# A two-helix minibinder against a phosphatase-like protein

We start with a 68-residue minibinder that lays two helices against a largely helical patch of its target, a protein phosphatase 2C-like protein from Pseudonocardiaceae.

Here is the binder: PDTPVESKRRKFEFYRGLVERIEGSLAEAIARGDSPRKVAGIRRALRFFSRVLAQARAELEQAERDEQ

And here is the target: MFRGASLAGSGSPDGGQDRWADCGTSAVVLDGASSFTPAVVDATHYVDQLCAELAHRLRGHEGDLVDVLGSCIAAVAGRLSLQRGQSPSSTVLIARERGDNFDVLALGDSTAVVSRNGEVDRITDDRLAAVGHDLRRQYQSRLTTGVGYDDTHRRLLRQLQEQELTARNTSGGYWIAEADERAAEKAVLRTSPLSEVDWCVLATDGVQRPVDHLGIRWSDIAHMSAAELAELLAELHRWEAVDDPDGEVLPRSKRHDDKAVVVWTRPRL

The two are predicted to dock like this:
Amino acid sequence: MFRGASLAGSGSPDGGQDRWADCGTSAVVLDGASSFTPAVVDATHYVDQLCAELAHRLRGHEGDLVDVLGSCIAAVAGRLSLQRGQSPSSTVLIARERGDNFDVLALGDSTAVVSRNGEVDRITDDRLAAVGHDLRRQYQSRLTTGVGYDDTHRRLLRQLQEQELTARNTSGGYWIAEADERAAEKAVLRTSPLSEVDWCVLATDGVQRPVDHLGIRWSDIAHMSAAELAELLAELHRWEAVDDPDGEVLPRSKRHDDKAVVVWTRPRL
Amino acid sequence: PDTPVESKRRKFEFYRGLVERIEGSLAEAIARGDSPRKVAGIRRALRFFSRVLAQARAELEQAERDEQ
Repeated sequence: MFRGASLAGSGSPDGGQDRWADCGTSAVVLDGASSFTPAVVDATHYVDQLCAELAHRLRGHEGDLVDVLGSCIAAVAGRLSLQRGQSPSSTVLIARERGDNFDVLALGDSTAVVSRNGEVDRITDDRLAAVGHDLRRQYQSRLTTGVGYDDTHRRLLRQLQEQELTARNTSGGYWIAEADERAAEKAVLRTSPLSEVDWCVLATDGVQRPVDHLGIRWSDIAHMSAAELAELLAELHRWEAVDDPDGEVLPRSKRHDDKAVVVWTRPRL
Repeated sequence: PDTPVESKRRKFEFYRGLVERIEGSLAEAIARGDSPRKVAGIRRALRFFSRVLAQARAELEQAERDEQ
């Protein structure tokens, strides 16, 4: 049904802040992020708790995905005593077979790539991209000159992170899982007839950006086994380490992003 | 489920297609007059994935011998 892989930015198959789970007829992918300010709760703990809560609820079947997500955000926030604006955060992707339907939910800028009757479309919430646009352009432009991940880069990222914290879970900003369960109401939701869906790929931006940059076809990824997915993530990591260590050809906030990917293909008769 | 040969052939064909697309990107970057630094980056990616492709081919050839 669903199959996936993940790889931490360190190169370890364990660790990092990306998570995924096979929930039977559904799957989740999370892209966790640390708070820039000192946080009471570590980001890896937050994504572990949110992933476990979502997996538990989704194995419990067919509730409205927005309600399920909101309940899980609230439960984790209560359990960990999280405060708005002082919490780790996570993007959320959910894909679900539900009777004759296929549901996709996106909260934040992780991407679902879906083929319906041979036509490929993307489902994502990219509102974060508008936050700190000038700072993003500055650090990216600087990297293309070959200067690498120096102190000026780190300073620009801190400034960007401050703008991101101010805009988090606000009207006019962006929406993400953290402490405020009402973020779930802002998620992008798409439902399609299950019979029309050929395949679906859920990817964190650590996978999506190099895949698009290198011209890797999403249809090829959608048909990979779990072992092939793990090999692909390792090759992307090695490409970053060996051929683009300074982010010159693919500017990115850090040398190695965490990576998580899940694929679904419609069973053949 | 795929046999070892079927699995290794799919991997080989994936990387062959990728290398072909990177070769196209390199040709376009040169024709466009992109900076030497950008062109060199594409050349490095091409060398990297050409080695991955060579390994995938060797694995496919080994799997084919094992089935004989």

On the binder's first helix, Phe14 rests against the target's Ile216, Asp220, Met224 and Leu232, and Leu18 also meets Ile216. Arg10 and Lys11 form salt bridges to target Glu228 and Glu231, while Arg21 lies beside target Arg217. On the second helix, Phe48 and Phe49 share the target's Trp239, and Val52 meets its Glu235. Throughout, residues numbered above 100 belong to the target, and all mutations are in the binder.

Every structure and every verdict on binding comes from a computed prediction, with nothing measured.

## 1. Arg37Tyr

Our first candidate, Arg37Tyr on the second helix, is predicted to be roughly equivalent to the parent sequence, meaning the best design so far. Arginine only brushes target Thr144 and Glu248, whereas tyrosine lies against both and hydrogen bonds to their backbones. The added contacts bring no clear benefit, so arginine stays.

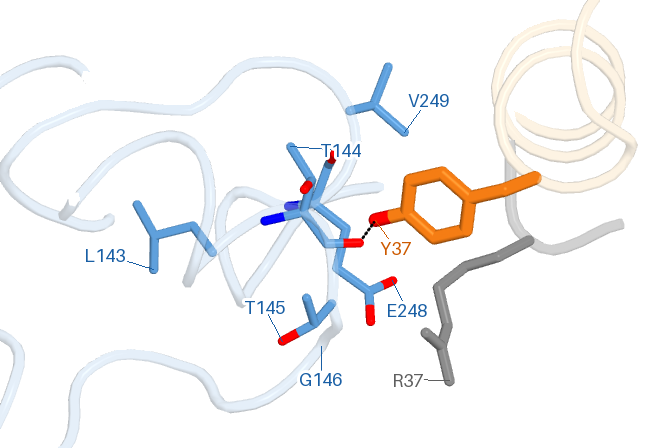
Arg37Tyr near Thr144 and Glu248, with the old side chain gray, the new one orange and target residues blue. Here and below, any dashes link polar atoms that lie close in one sampled model; the text counts only contacts that most of the models share.

## 2. Phe14Met

For Phe14Met, predicted binding deteriorates relative to the parent sequence. The ring spans target Ile216, Asp220, Met224 and Leu232, and a flexible methionine may cover that mostly hydrophobic surface less well. This candidate cannot be placed reliably, so its contacts are unknown.

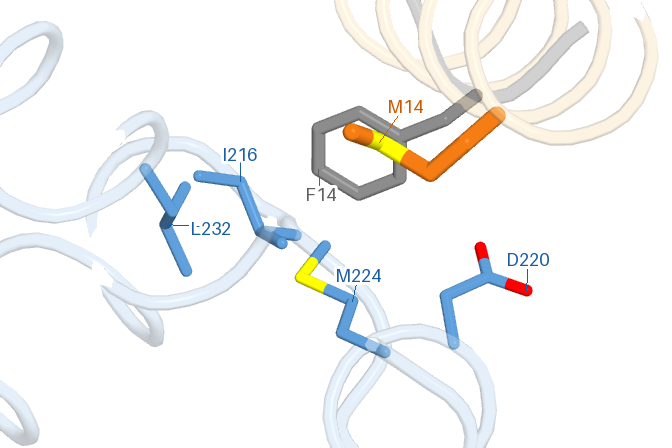
Phe14Met among target Ile216, Asp220, Met224 and Leu232.

## 3. Tyr15His

With Tyr15His, the modelled association seems to deteriorate sharply. This first-helix tyrosine only grazes target Leu232 and Glu235, and the histidine candidate has no dependable placement. Such light contacts do not explain so large a loss.

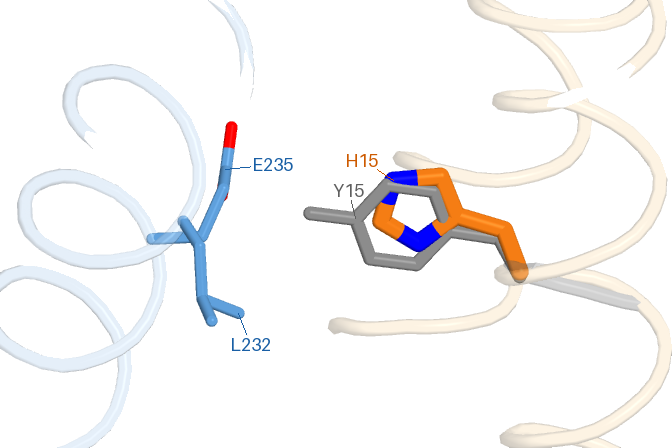
Tyr15His laid onto the earlier pose, beside target Leu232 and Glu235.

## 4. Phe49Ile

Phe49Ile is expected to weaken the complex greatly. Phenylalanine sits against target Leu214 and Trp239, and with isoleucine the binder's position becomes uncertain. A shorter, branched side chain probably cannot replace the flat ring.

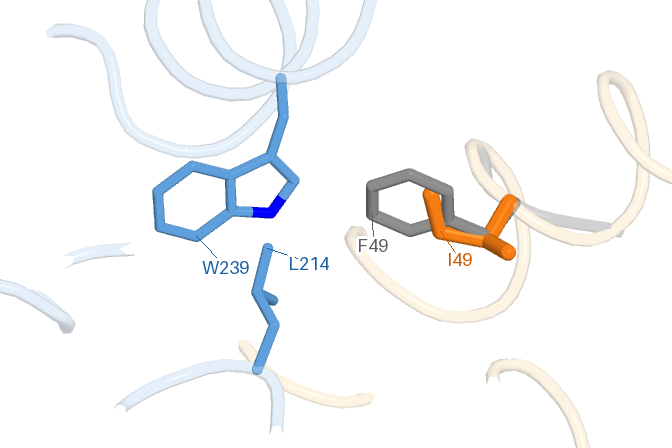
Phe49Ile laid onto the earlier pose, beside target Leu214 and Trp239.

## 5. Ala45Leu

Against the parent sequence, Ala45Leu is computed to be worse. This second-helix alanine lightly touches target Trp239 and Asp243. Leucine may be too bulky for the gap, though we have no trustworthy pose to show it.

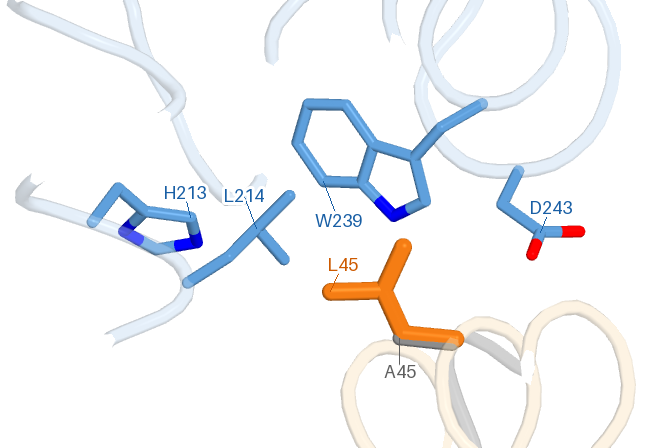
Ala45Leu laid onto the earlier pose, near target Leu214, Trp239 and Asp243.

## 6. Ser25Asn

For Ser25Asn, on the first helix, predicted binding improves. Serine has no steady partner, while asparagine just reaches target Leu214. The extra reach may help, although that touch is a thin explanation. This candidate becomes the parent sequence.

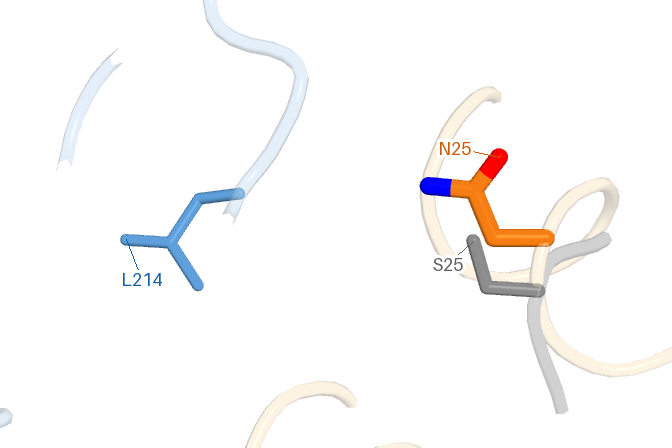
Ser25Asn beside target Leu214.

## 7. Arg44Asn

With Arg44Asn, the modelled association seems much weaker. Arginine, on the second helix, lies against target Asp243 and hydrogen bonds to its backbone; asparagine merely skims target Leu214. The binder shifts, Phe14 leaves Ile216 and Leu232, and Arg21 loses a hydrogen bond to the Gly215 backbone. A new salt bridge from binder Arg51 to Asp243 apparently cannot compensate.

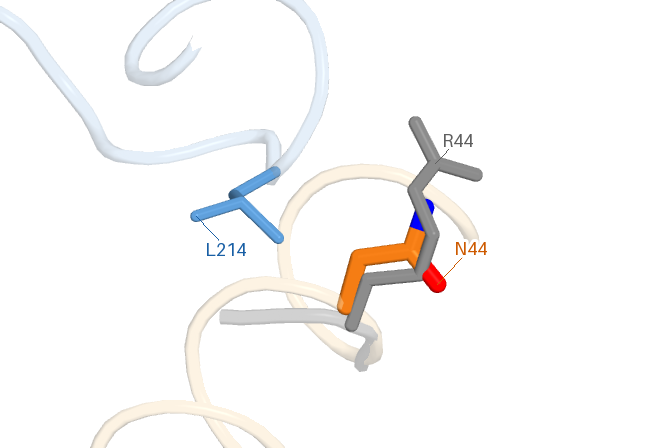
Arg44Asn near target Leu214, with the old binder laid onto the new pose.

## 8. Arg21Glu

Arg21Glu is expected to leave the strength of the complex about unchanged. Arginine bonds to the backbone of target Gly215 but lies against the like-charged Arg217. In a different pose, glutamate forms a salt bridge with Arg217 but approaches the like-charged Asp220. We seem to trade one compromise for another, and arginine stays.

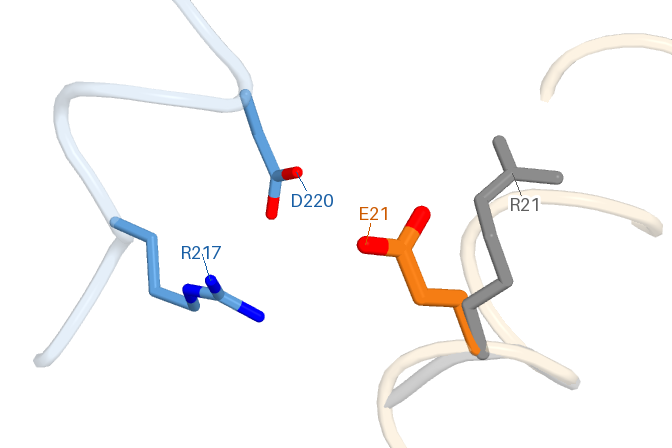
Arg21Glu near target Arg217 and Asp220, with the old binder laid onto the new pose.

## 9. Arg21Gln

Compared with the parent sequence, Arg21Gln is predicted to be far worse. Glutamine removes the repulsion with target Arg217, yet no reliable pose emerges. Since arginine and glutamate both serve, a charge may be useful beside this mixed-charge patch.

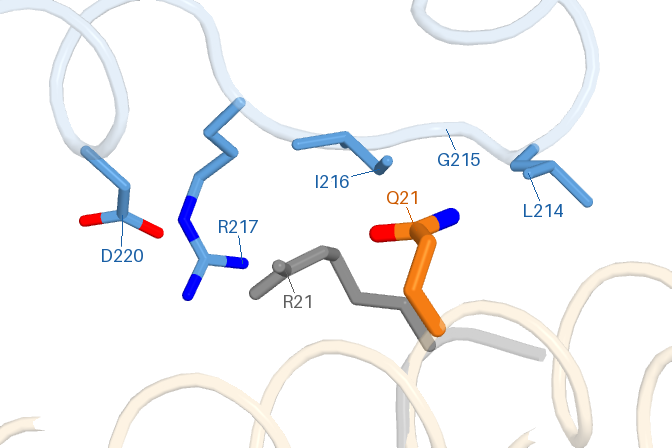
Arg21Gln near target Gly215, Arg217 and Asp220.

## 10. Arg21Met

For Arg21Met, computed binding deteriorates steeply. Methionine offers a long chain that could lie along target Arg217, as arginine does, but its placement is unresolved. That again suggests that length without charge is insufficient here.

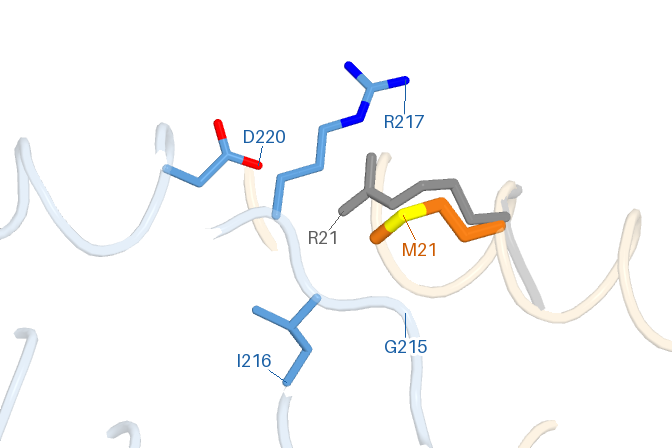
Arg21Met laid onto the earlier pose, near target Gly215, Arg217 and Asp220.

## 11. Phe48Tyr

With Phe48Tyr, the modelled association seems to improve greatly. The ring keeps target Trp239, Val242 and Asp243, and exchanges Arg238 for Glu235. Tyrosine also hydrogen bonds to Glu235 and the Trp239 backbone.

The hydroxyl plausibly suits this spot because it finds polar partners while preserving aromatic packing. The gain comes even though binder Lys11 loses its salt bridge to Glu231 and binder Arg37 lets go of Thr145. The parent sequence now carries Asn25 and Tyr48.

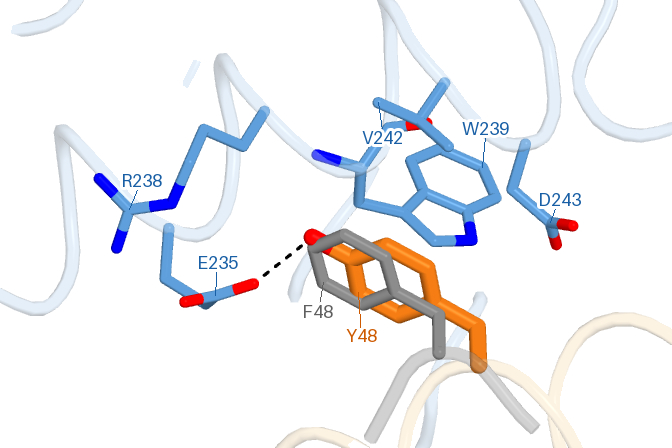
Phe48Tyr among target Glu235, Arg238, Trp239, Val242 and Asp243.

## 12. Tyr15Phe

Tyr15Phe is expected to weaken the complex severely. Tyr15 now rests on target Glu235, and removing just its hydroxyl leaves no convincing pose. With histidine also failing, both ring size and hydroxyl may matter, although we see no hydrogen bond to the target that explains it.

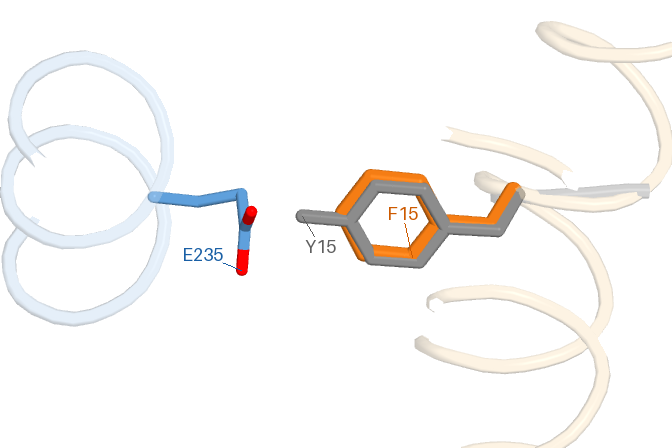
Tyr15Phe laid onto the earlier pose, beside target Glu235.

## 13. Arg37Met

Set against the parent sequence, Arg37Met is computed to be about equivalent. Arginine here bonds to the backbone of target Thr144 and forms a salt bridge with Glu248, while methionine only grazes Thr144. As with tyrosine, these loop contacts seem to count for little. Arginine is retained.

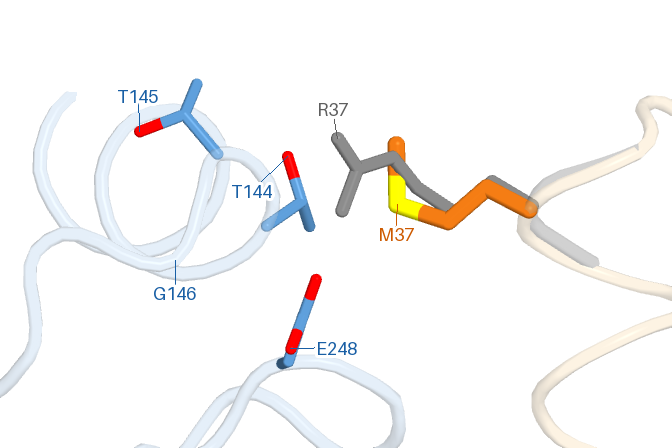
Arg37Met near target Thr144 and Glu248.

## 14. Ala45Gly

For Ala45Gly, predicted binding falls sharply. Both residues brush target Asp243, and glycine also brushes Trp239. However, binder Tyr48 loses Val242 and its bond to the Trp239 backbone, even as Lys11 regains Glu231 and Arg44 settles against Asp243. Glycine may loosen the helix; recalling leucine, we infer that this position needs something both small and helix-friendly.

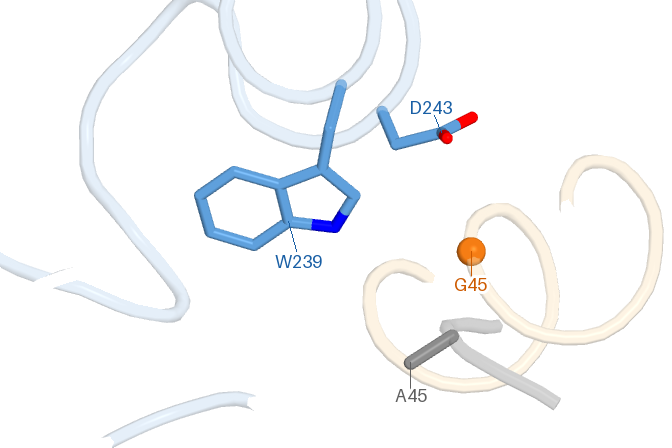
Ala45Gly beside target Trp239 and Asp243.

## 15. Phe49Ile

With Phe49Ile, now alongside Asn25 and Tyr48, the modelled association again seems far weaker. The ring against target Leu214 and Trp239 is gone, and the binder cannot be placed with confidence. The hydrogen bonds next door apparently do not make that ring dispensable.

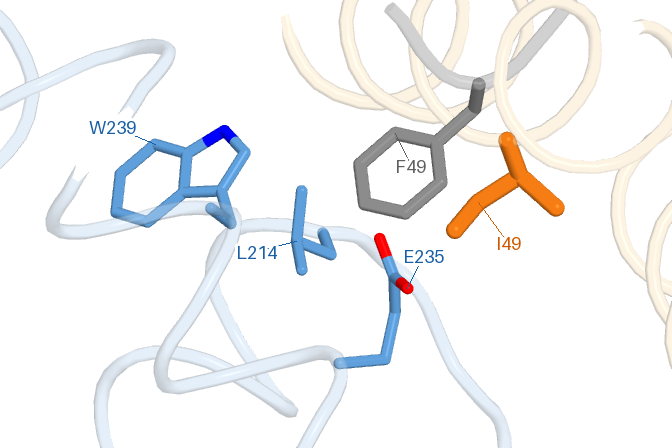
Phe49Ile near target Leu214, Glu235 and Trp239.

## 16. Arg44Tyr

Arg44Tyr is expected to weaken the complex greatly. Arginine now only skims target Asp243, Glu248 and Val249, yet tyrosine finds no lasting contact and the binder sits differently. A long, positive side chain may help orient the binder beside these acidic residues.

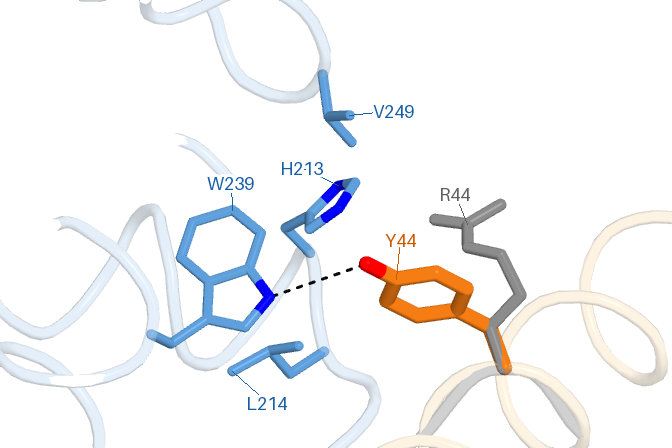
Arg44Tyr with target His213, Leu214, Trp239 and Val249, the old binder laid onto the new pose.

## 17. Phe14Met

Against the current parent sequence, Phe14Met is predicted to be far worse. Methionine keeps target Met224 and reaches Glu228, but gives up Ile216, Asp220 and Leu232. Binder Arg21 comes off Arg217, and Tyr48 loses its bond to the Trp239 backbone. Lys11 regains Glu231 and binder Asp2 escapes the like-charged Glu228, but the lost contacts appear to matter more.

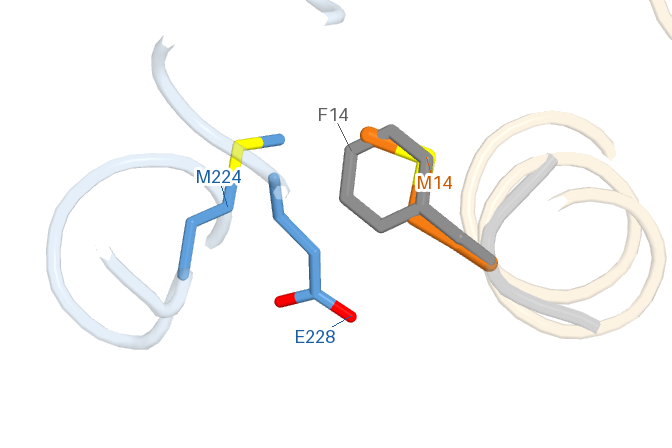
Phe14Met near target Met224 and Glu228, with the old binder laid onto the new pose.

## 18. Arg44Gln

For Arg44Gln, computed binding deteriorates. Glutamine loses arginine's light contacts and finds no stable partner. As the binder shifts, Arg10 switches from target Glu228 to Glu231, and Phe14 leaves Ile216 and meets those same glutamates. Every replacement of Arg44 moves the pose, which supports a positioning role.

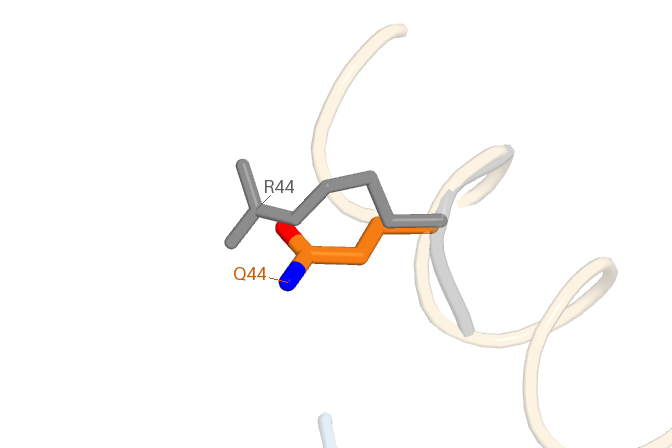
Arg44Gln with the old binder laid onto the new pose and no target residue close enough to draw.

## What this target wants

The best design carries Ser25Asn and Phe48Tyr. Its interface is modelled with confidence, and it is predicted to bind far better than the start.

Here is its sequence: PDTPVESKRRKFEFYRGLVERIEGNLAEAIARGDSPRKVAGIRRALRYFSRVLAQARAELEQAERDEQ

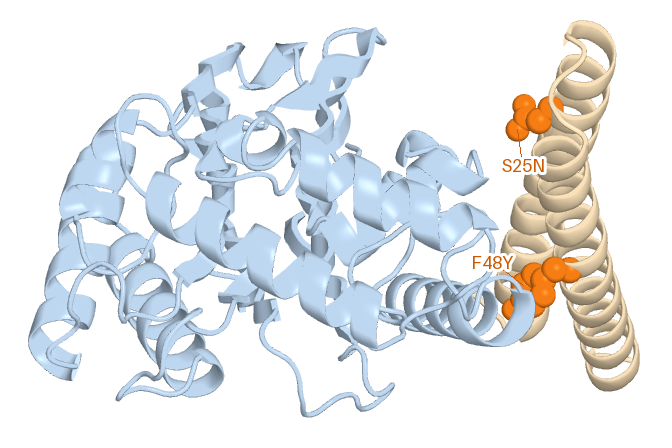
The final complex, with the target pale blue, the binder pale orange, and Ser25Asn and Phe48Tyr as orange spheres.

The predictions favor an aromatic core on the binder: Phe14 across target Ile216, Met224 and Leu232, Phe49 against Leu214 and Trp239, and Tyr15 on Glu235. At position 48 they favor tyrosine, which adds hydrogen bonds to its packing. Leu18, Val52 and the Arg10 salt bridge also line the interface, but remain untested.

Around that core, they favor asparagine at 25, alanine at 45, arginine at 44 and a charged residue at 21, where the final arginine also pairs with target Asp220. Position 37 tolerates both replacements tried.

They argue against trimming the aromatic side chains, neutralizing 21 or 44, and making 45 either bulky or glycine. They also caution us against judging by contacts alone: a well-connected Arg37 can be replaced at little predicted cost, while a lightly touching Ala45 is sensitive to both changes tried.